The site on this target, a DUF35 domain-containing protein from Candidatus Levybacteria, mixes greasy side chains, acidic groups and exposed strand backbone. A binder must cover the greasy parts without burying charges or hydrogen-bonding groups unpartnered.

Target sequence: MGEVVETDFADKDIFSKKRKIFTSFQIQNLSDIKVGKKYVPFYDGKRAPEFTVISEPESGPLLGKEVPGLWVIIESILDGREIRGPISLSDYGLIPNENGLYCNYAFLVKTEDADKVQLGKLETFPPKKQTPPR

Starting 92-residue minibinder: LSLMERFASAVERGLEGFRDAIFVQQLLPSEDTLYVFIRHKRTGRLLRIKIVRKPDGRVVIKPDKSNVLTELDYAIVMAIHKAVAAEYARSQ

This is the structural model for those sequences.
Amino acid sequence: MGEVVETDFADKDIFSKKRKIFTSFQIQNLSDIKVGKKYVPFYDGKRAPEFTVISEPESGPLLGKEVPGLWVIIESILDGREIRGPISLSDYGLIPNENGLYCNYAFLVKTEDADKVQLGKLETFPPKKQTPPR
Amino acid sequence: LSLMERFASAVERGLEGFRDAIFVQQLLPSEDTLYVFIRHKRTGRLLRIKIVRKPDGRVVIKPDKSNVLTELDYAIVMAIHKAVAAEYARSQ
């Protein structure tokens, strides 16, 4: 009899890799990540619970190179419990280059802007380069 | 609680033994899908897992292999499988 629950290791790219979601509220620069500030991740158009950055950004590895500001400690609440740990910001497209295609399914928004994001919309002209917010 | 919310709780309990090595950053349940986002404490590396209930009632656990999975990743995924299987058996 076949398994009622099974694990499939064959699938390489299981998240919506073909879907691009852009918003003017998407954080695109490592310099916009500040200690004490709160950010909301979006995954494949779905808003996820916020987290707080609680460490100064540090160098972290990406493709065998150290990238300044890529690694931060976060704090969040999961199922009523405080959680704390390191993350790599490269998972949210915060890579210091203009190609931007690394994280097509995930991005960060400042918490104060999260309710302004239009879920599921694709903007006509994805940004190739943006000036940091003032 | 929906089935995917029950799976989320089961996953969190099933990963208690990994607290020194990982933390669960996010559990994102929907009607037929649960996304599980796990971080390695030493590197911040993300392990992403999608859990899907098929129309025929099978539940399929799909770890994202866009990065090469480590021995620890396989152990985590198998612990998730065990937790989900046990919870699903309780549900029916």
């Amino acid at each position: 009899m076949g398994e009622v629950v099974e694990t499939d290791f064959a699938d390489k790219d299981i998240f919506s890799k073909k879907r691009k979601i852009f918003t003017s509220f998407q954080i695109q620069n490592l310099s916009d990540i500040k200690v004490g500030k709160k950010y909301v991740p979006f995954y494949d158009g779905k808003r996820a619970p916020e987290f707080t950055v609680i460490s100064e950004p540090e160098s972290g590895p990406l493709l065998g190179k150290e990238v300044p500001g890529l690694w931060v400690i976060i704090e969040s609440i999961l199922d009523g419990r405080e959680i704390r740990g390191p993350i790599s910001l490269s998972d949210y497209g915060l890579i210091p280059n203009e190609n931007g295609l690394y994280c097509n399914y995930a991005f960060l928004v400042k918490t104060e802007d999260a309710d302004k994001v239009q879920l599921g919309k694709l903007e006509t002209f994805p940004p190739k380069k943006q000036t940091p917010p003032r | 609680l929906s089935l995917m919310e029950r799976f989320a709780s089961a996953v969190e309990r099933g990963l208690e033994g990994f607290r020194d090595a990982i933390f669960v950053q996010q559990l994102l349940p929907s009607e037929d899908t649960l996304y599980v986002f796990i971080r390695h404490k030493r590197t911040g590396r993300l392990l992403r897992i999608k859990i899907v209930r098929k129309p025929d009632g099978r539940v399929v656990i799909k770890p994202d292999k866009s990065n090469v999975l480590t021995e620890l990743d396989y152990a985590i995924v198998m612990a998730i499988h065990k937790a989900v299987a046990a919870e699903y058996a309780r549900s029916q």

All structures and outcomes here are computed, not measured. Swaps are always in the binder, and each candidate is built on the running best, initially the starting design.

## Candidate 1

Q: Does R39→V/V60→R give the target a stronger partner?

A: No, a far weaker one is predicted, with no reliable pose. Binder R39 had packed against target I87 and salt-bridged target D91, a charge pairing valine cannot make. Position 60 lay against target E6.

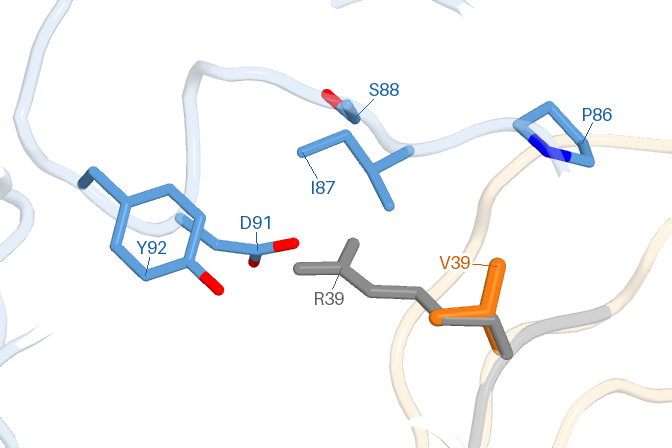
R39→V overlaid on the earlier pose near target I87 and D91, with the old side chain gray, the new orange and target residues blue. Throughout, dashed lines are the polar contacts of just the one model drawn; the text follows the consensus of the predictions, so the two can differ.

## Candidate 2

Q: Does H40→R/R42→A/K62→N/H81→N strengthen, weaken or preserve binding?

A: Strengthens, by this estimate, making it the running best. In helix 2, binder H81 hydrogen-bonded to target T7; the smaller asparagine bonds to target V5's backbone instead. N62 gives up a salt bridge to target D11, A42 grazes the target, and R40 makes no steady contact. Binder R39 gains a bond to target S88's backbone. No single swap can be credited.

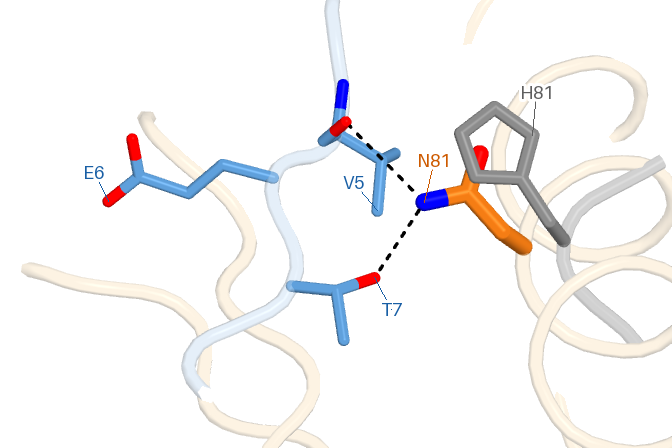
H81→N beside target V5, E6 and T7.

## Candidate 3

Q: What does F37→T/N62→H do to the strength of the complex?

A: It greatly weakens it in the model, leaving no dependable pose. Binder N62 only brushed the target, so losing the ring of binder F37, which lay against target Y43, seems the likelier cause.

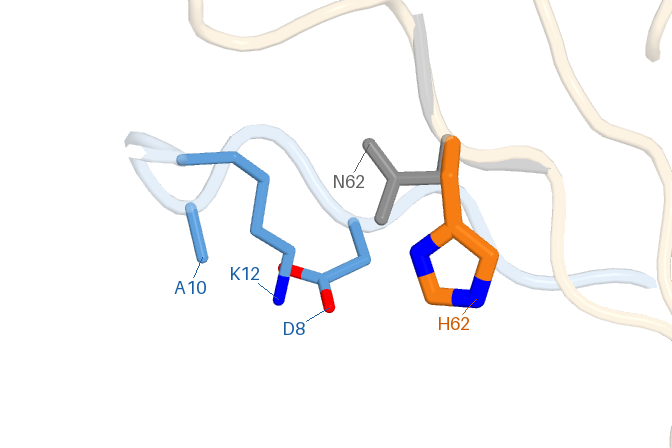
N62→H overlaid on the earlier pose near target D8, A10 and K12.

## Candidate 4

Q: What is the expected effect of R39→I/V59→L?

A: It is expected to diminish binding sharply, and placement becomes uncertain. Isoleucine cannot replace binder R39's polar links to target S88, D91 and Y92. Leucine could in principle keep binder V59's backbone pairing with target E6, so suspicion falls on position 39.

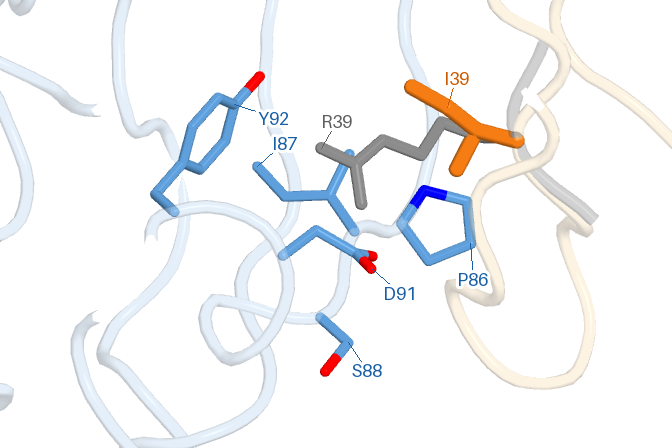
R39→I overlaid on the earlier pose near target S88, D91 and Y92.

## Candidate 5

Q: Would E12→L/P63→I hurt the binder's grip?

A: No, it is predicted to improve it, and becomes the running best. Binder E12 paired with target R81 but sat near the like-charged target D79; leucine packs there without repulsion. In strand 4, proline rested on target T7 but had no backbone NH to donate. Isoleucine pairs with the backbone of target V5 and T7 and packs against target V4. The pose shifts, and either swap may contribute.

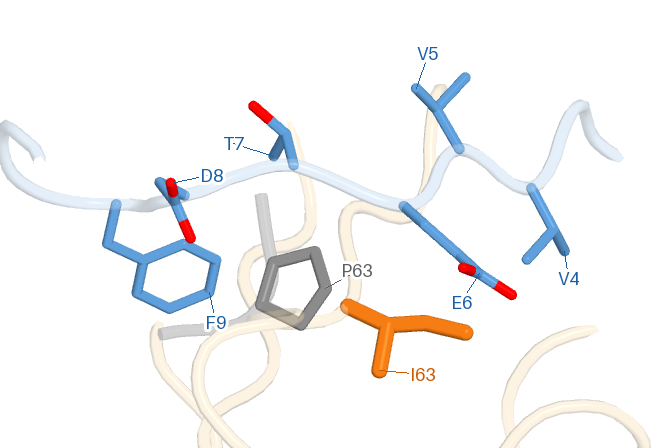
P63→I beside target V4, V5 and T7.

## Candidate 6

Q: Does F23→V/V24→F/R58→H/L69→Y bring about stronger binding?

A: No, predicted binding falls steeply, without a trustworthy pose. Binder F23 covered target I74, I83, G85 and P86, probably too broad a patch for valine. The other swaps alter contacts with target L78, E3 and E6.

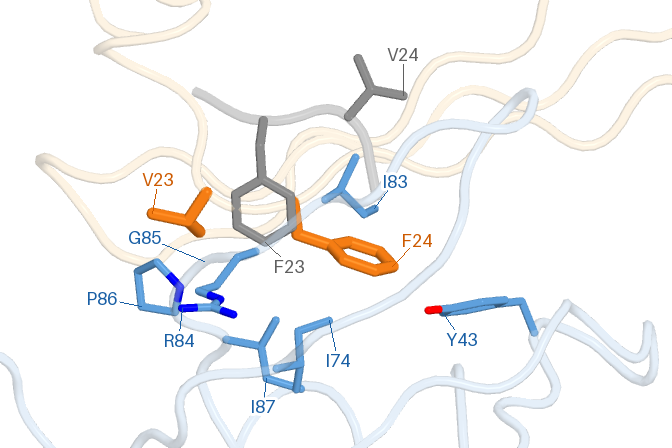
F23→V/V24→F overlaid on the earlier pose near target I74, I83 and P86.

## Candidate 7

Q: Does Q25→D/R39→K/A42→K/Y74→R give the target a stronger partner?

A: No, a much weaker one is predicted, with no settled pose. Binder Q25 and R39 both hydrogen-bonded to target Y92, and binder Y74 to target E6. Lysine keeps arginine's charge but lacks its broad bonding group, though the other swaps may be responsible.

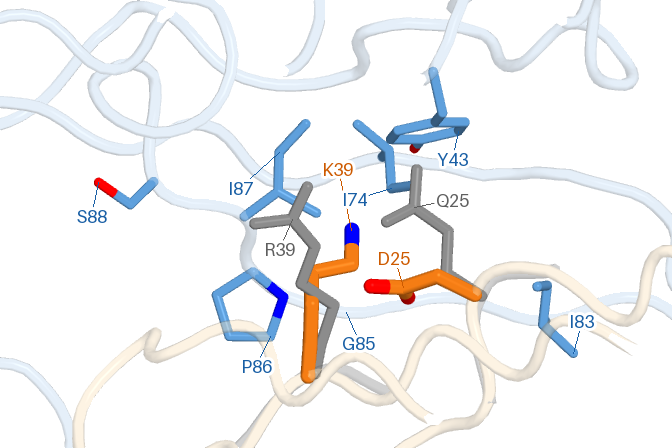
Q25→D/R39→K overlaid on the earlier pose near target Y43, I74 and I87.

## Candidate 8

Q: Does F23→M/L46→F strengthen, weaken or preserve binding?

A: Weakens it greatly, by this estimate. Methionine retains much of the ring's patch but loses target P86, while binder F46 loses leucine's packing against target Y43. The pose shifts, suggesting that shape matters as well as greasiness.

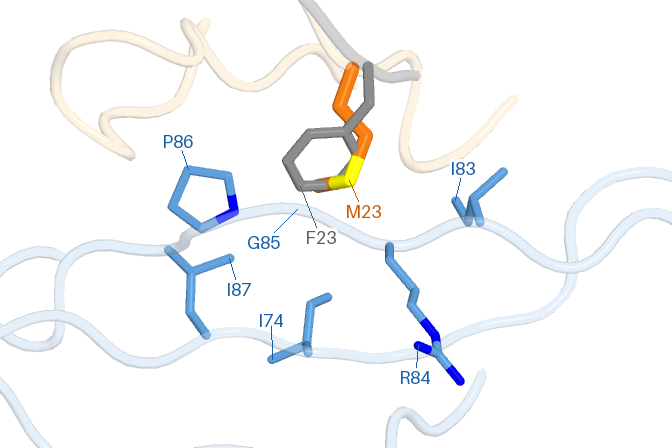
F23→M beside target I74, I83 and P86.

## Candidate 9

Q: What does A42→V/R45→D/V59→P/I63→V do to the complex?

A: It weakens it severely in the model. Binder R45 salt-bridged target D91 and E98; aspartate, presumably repelled, makes no steady contact. Proline at 59 loses backbone pairing with target E3, and binder V63 slides from target V5 and T7 to D8 and A10.

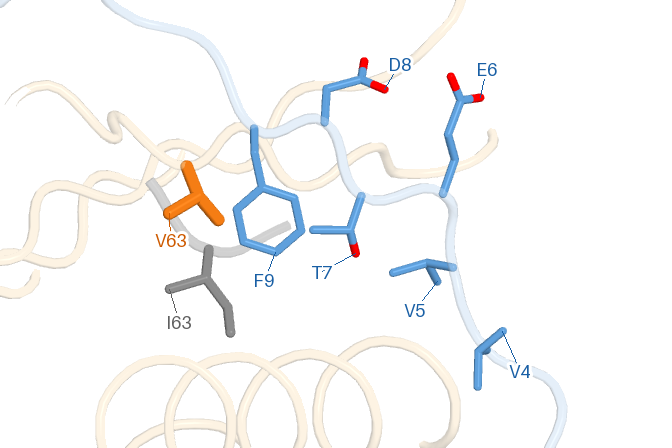
I63→V beside target V4 through F9.

## Candidate 10

Q: What is the expected effect of Q25→N/F37→G/I61→V/N81→K?

A: It is expected to diminish binding. The shorter binder N25 trades target I74 and Y92 for Y43, which glycine at 37 no longer covers. Binder V61 pairs further along the target strand. Binder K81 gains a salt bridge to target E6 but leaves target M1, G2 and V4.

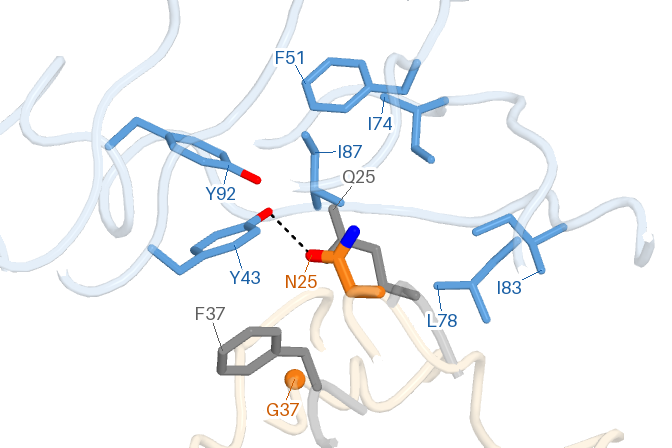
Q25→N/F37→G near target Y43, I74 and Y92.

## Candidate 11

Q: Would V24→I/K41→Y hurt the binder's grip?

A: Yes, the prediction is far weaker. Binder I24 still touches target L78, and Y41 packs on target P86, which lysine only grazed. These contacts do not explain the drop, although the pose shifts and binder R39 loses its bond to target Y92.

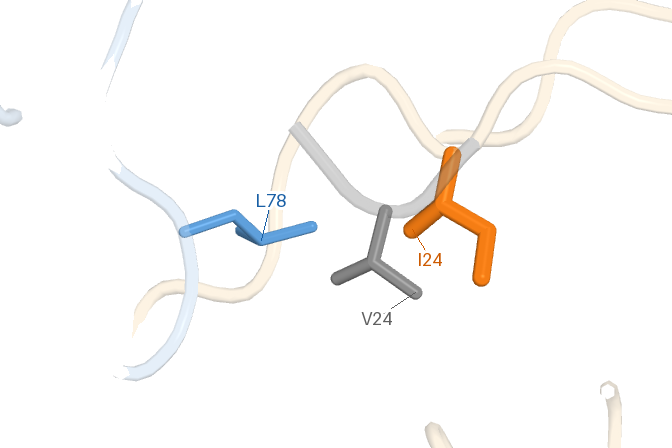
V24→I beside target L78.

## Candidate 12

Q: Does L28→F/R39→N/N62→H/D64→E bring about stronger binding?

A: No, computed binding weakens greatly. Binder F28 extends from target A48 to Y43 and P49, and H62 and E64 find hydrogen bonds in a shifted pose. But neutral binder N39 bonds to target P86's backbone, abandoning D91 and Y92, a loss that may outweigh those gains.

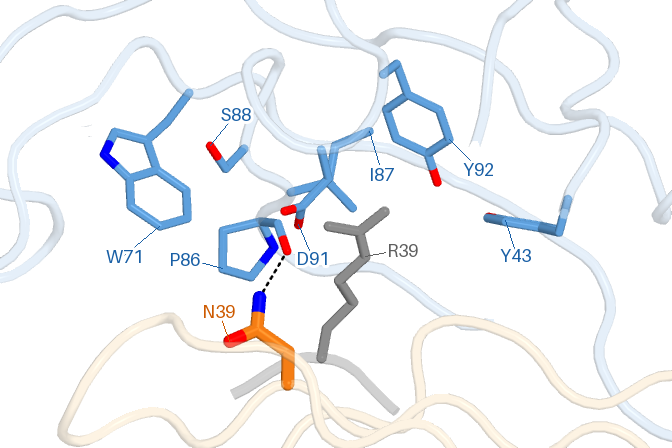
R39→N near target P86, D91 and Y92.

## Candidate 13

Q: Does Q25→D/N81→H give the target a stronger partner?

A: No, a weaker one is predicted. Binder D25 loses the bond to target Y92 and only skims its largely greasy surroundings, a poor place for a charge. Binder H81 returns to target V5, E6 and T7, leaving the chain's tip.

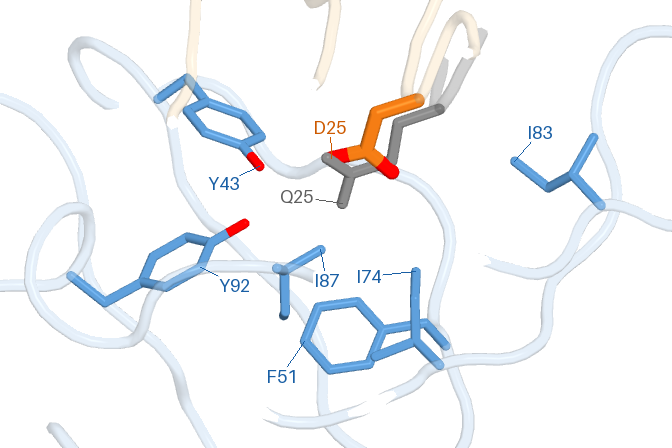
Q25→D near target Y43, I74 and Y92.

## Candidate 14

Q: Does F37→L/L46→M strengthen, weaken or preserve binding?

A: Weakens it considerably, by this estimate. Both residues still touch target Y43, and methionine adds target Y105, so local contacts offer little explanation. The pose shifts, and binder R48 stops packing against target F9.

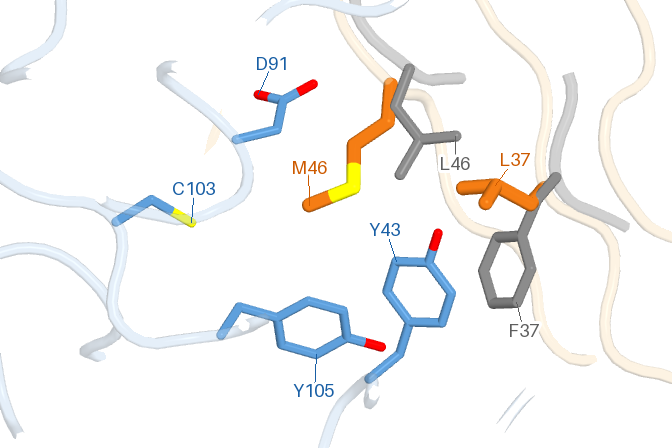
F37→L/L46→M near target Y43, D91 and Y105.

## Candidate 15

Q: What does F23→M/R39→E/I61→T/I63→V do to the complex?

A: It weakens it drastically in the model, and no credible pose emerges. Glutamate at 39 would face target D91, like charge against like. Binder F23's ring goes, and both isoleucines that packed against target V4 shrink.

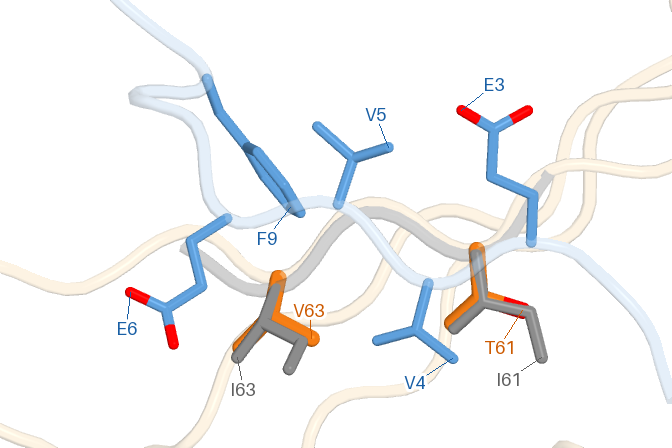
I61→T/I63→V overlaid on the earlier pose near target E3, V4 and V5.

## Candidate 16

Q: What is the expected effect of A42→G/Y74→I?

A: It is expected to diminish binding greatly, with the pose unresolved. Isoleucine cannot supply binder Y74's hydrogen bond to target E6. Binder A42 made only glancing contact, but glycine might loosen its loop.

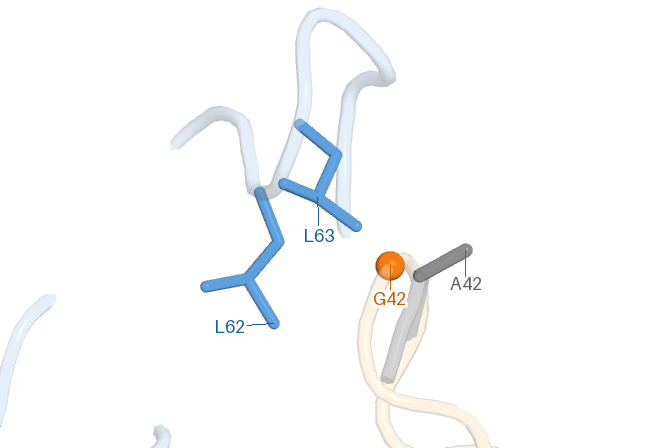
A42→G overlaid on the earlier pose near target L62 and L63.

## Candidate 17

Q: Would Y35→I/D64→H hurt the binder's grip?

A: Yes, badly, according to the prediction. Histidine removes a like-charge encounter with target D8 and packs on target F9 and Y105. However, binder I35 loses tyrosine's contact with target K46, and binder R45 and L46 stop packing against target D91, which may cost more.

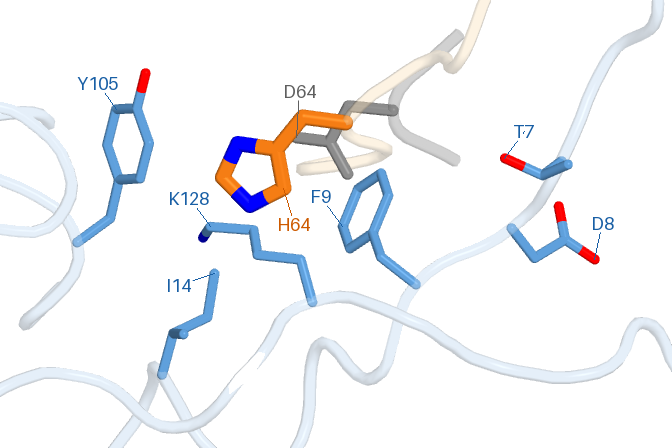
D64→H near target D8, F9 and Y105.

## Candidate 18

Q: Does L27→R/L46→R/R48→G/I49→T bring about stronger binding?

A: No, predicted binding drops sharply, and the binder cannot be placed reliably. Arginines replace leucines that covered target L78 and Y43. Glycine removes binder R48's salt bridge to target D44 and its packing on target F9 and Y105.

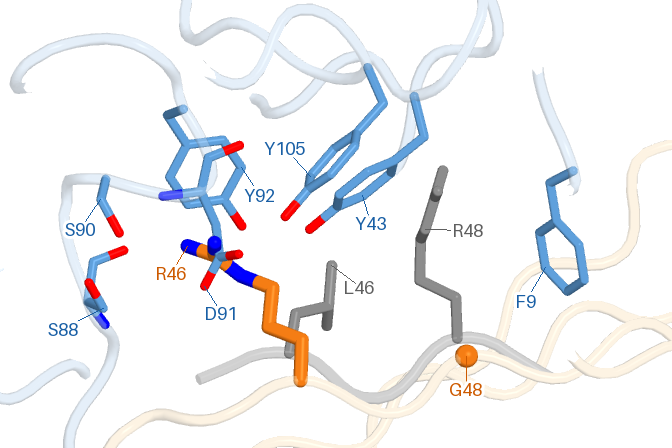
L46→R/R48→G overlaid on the earlier pose near target F9, Y43 and Y105.

## What the target wants

The overall best is candidate 5, carrying E12→L/H40→R/R42→A/K62→N/P63→I/H81→N. It is predicted to bind far better than the start, with a confidently modelled interface.

Final sequence: LSLMERFASAVLRGLEGFRDAIFVQQLLPSEDTLYVFIRRKATGRLLRIKIVRKPDGRVVINIDKSNVLTELDYAIVMAINKAVAAEYARSQ

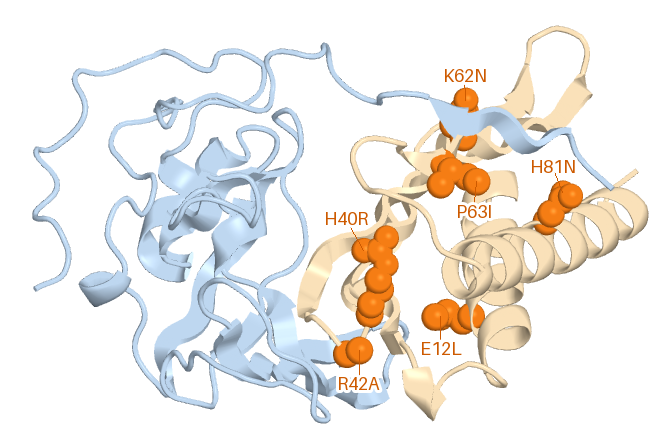
The final complex, target pale blue and binder pale orange, with side chains changed from the start as orange spheres.

Because swaps always came in groups, advice on individual positions is inference. The predictions favor a binder strand that pairs with the backbone of target E3, V5 and T7, using V59, I61 and I63, with the isoleucines packed against target V4. Nearby, they favor binder N81 at the target chain's tip and binder Y74 bonding to target E6.

On the greasy surfaces, they favor binder F23 over target I74 through P86's patch, V24 and L27 against target L78, and F37 and L46 against target Y43. Neutral binder Q25 reaches target Y92, and uncharged binder L12 sits beside target D79. Arginines suit the other acids: binder R39 and R45 at target D91, and R48 at target D44. Every candidate replacing R39 fares far worse in the model.

The predictions argue against proline in the pairing strand, acids facing target D91 or at binder position 25, and even conservative changes to well-fitted hydrophobic residues.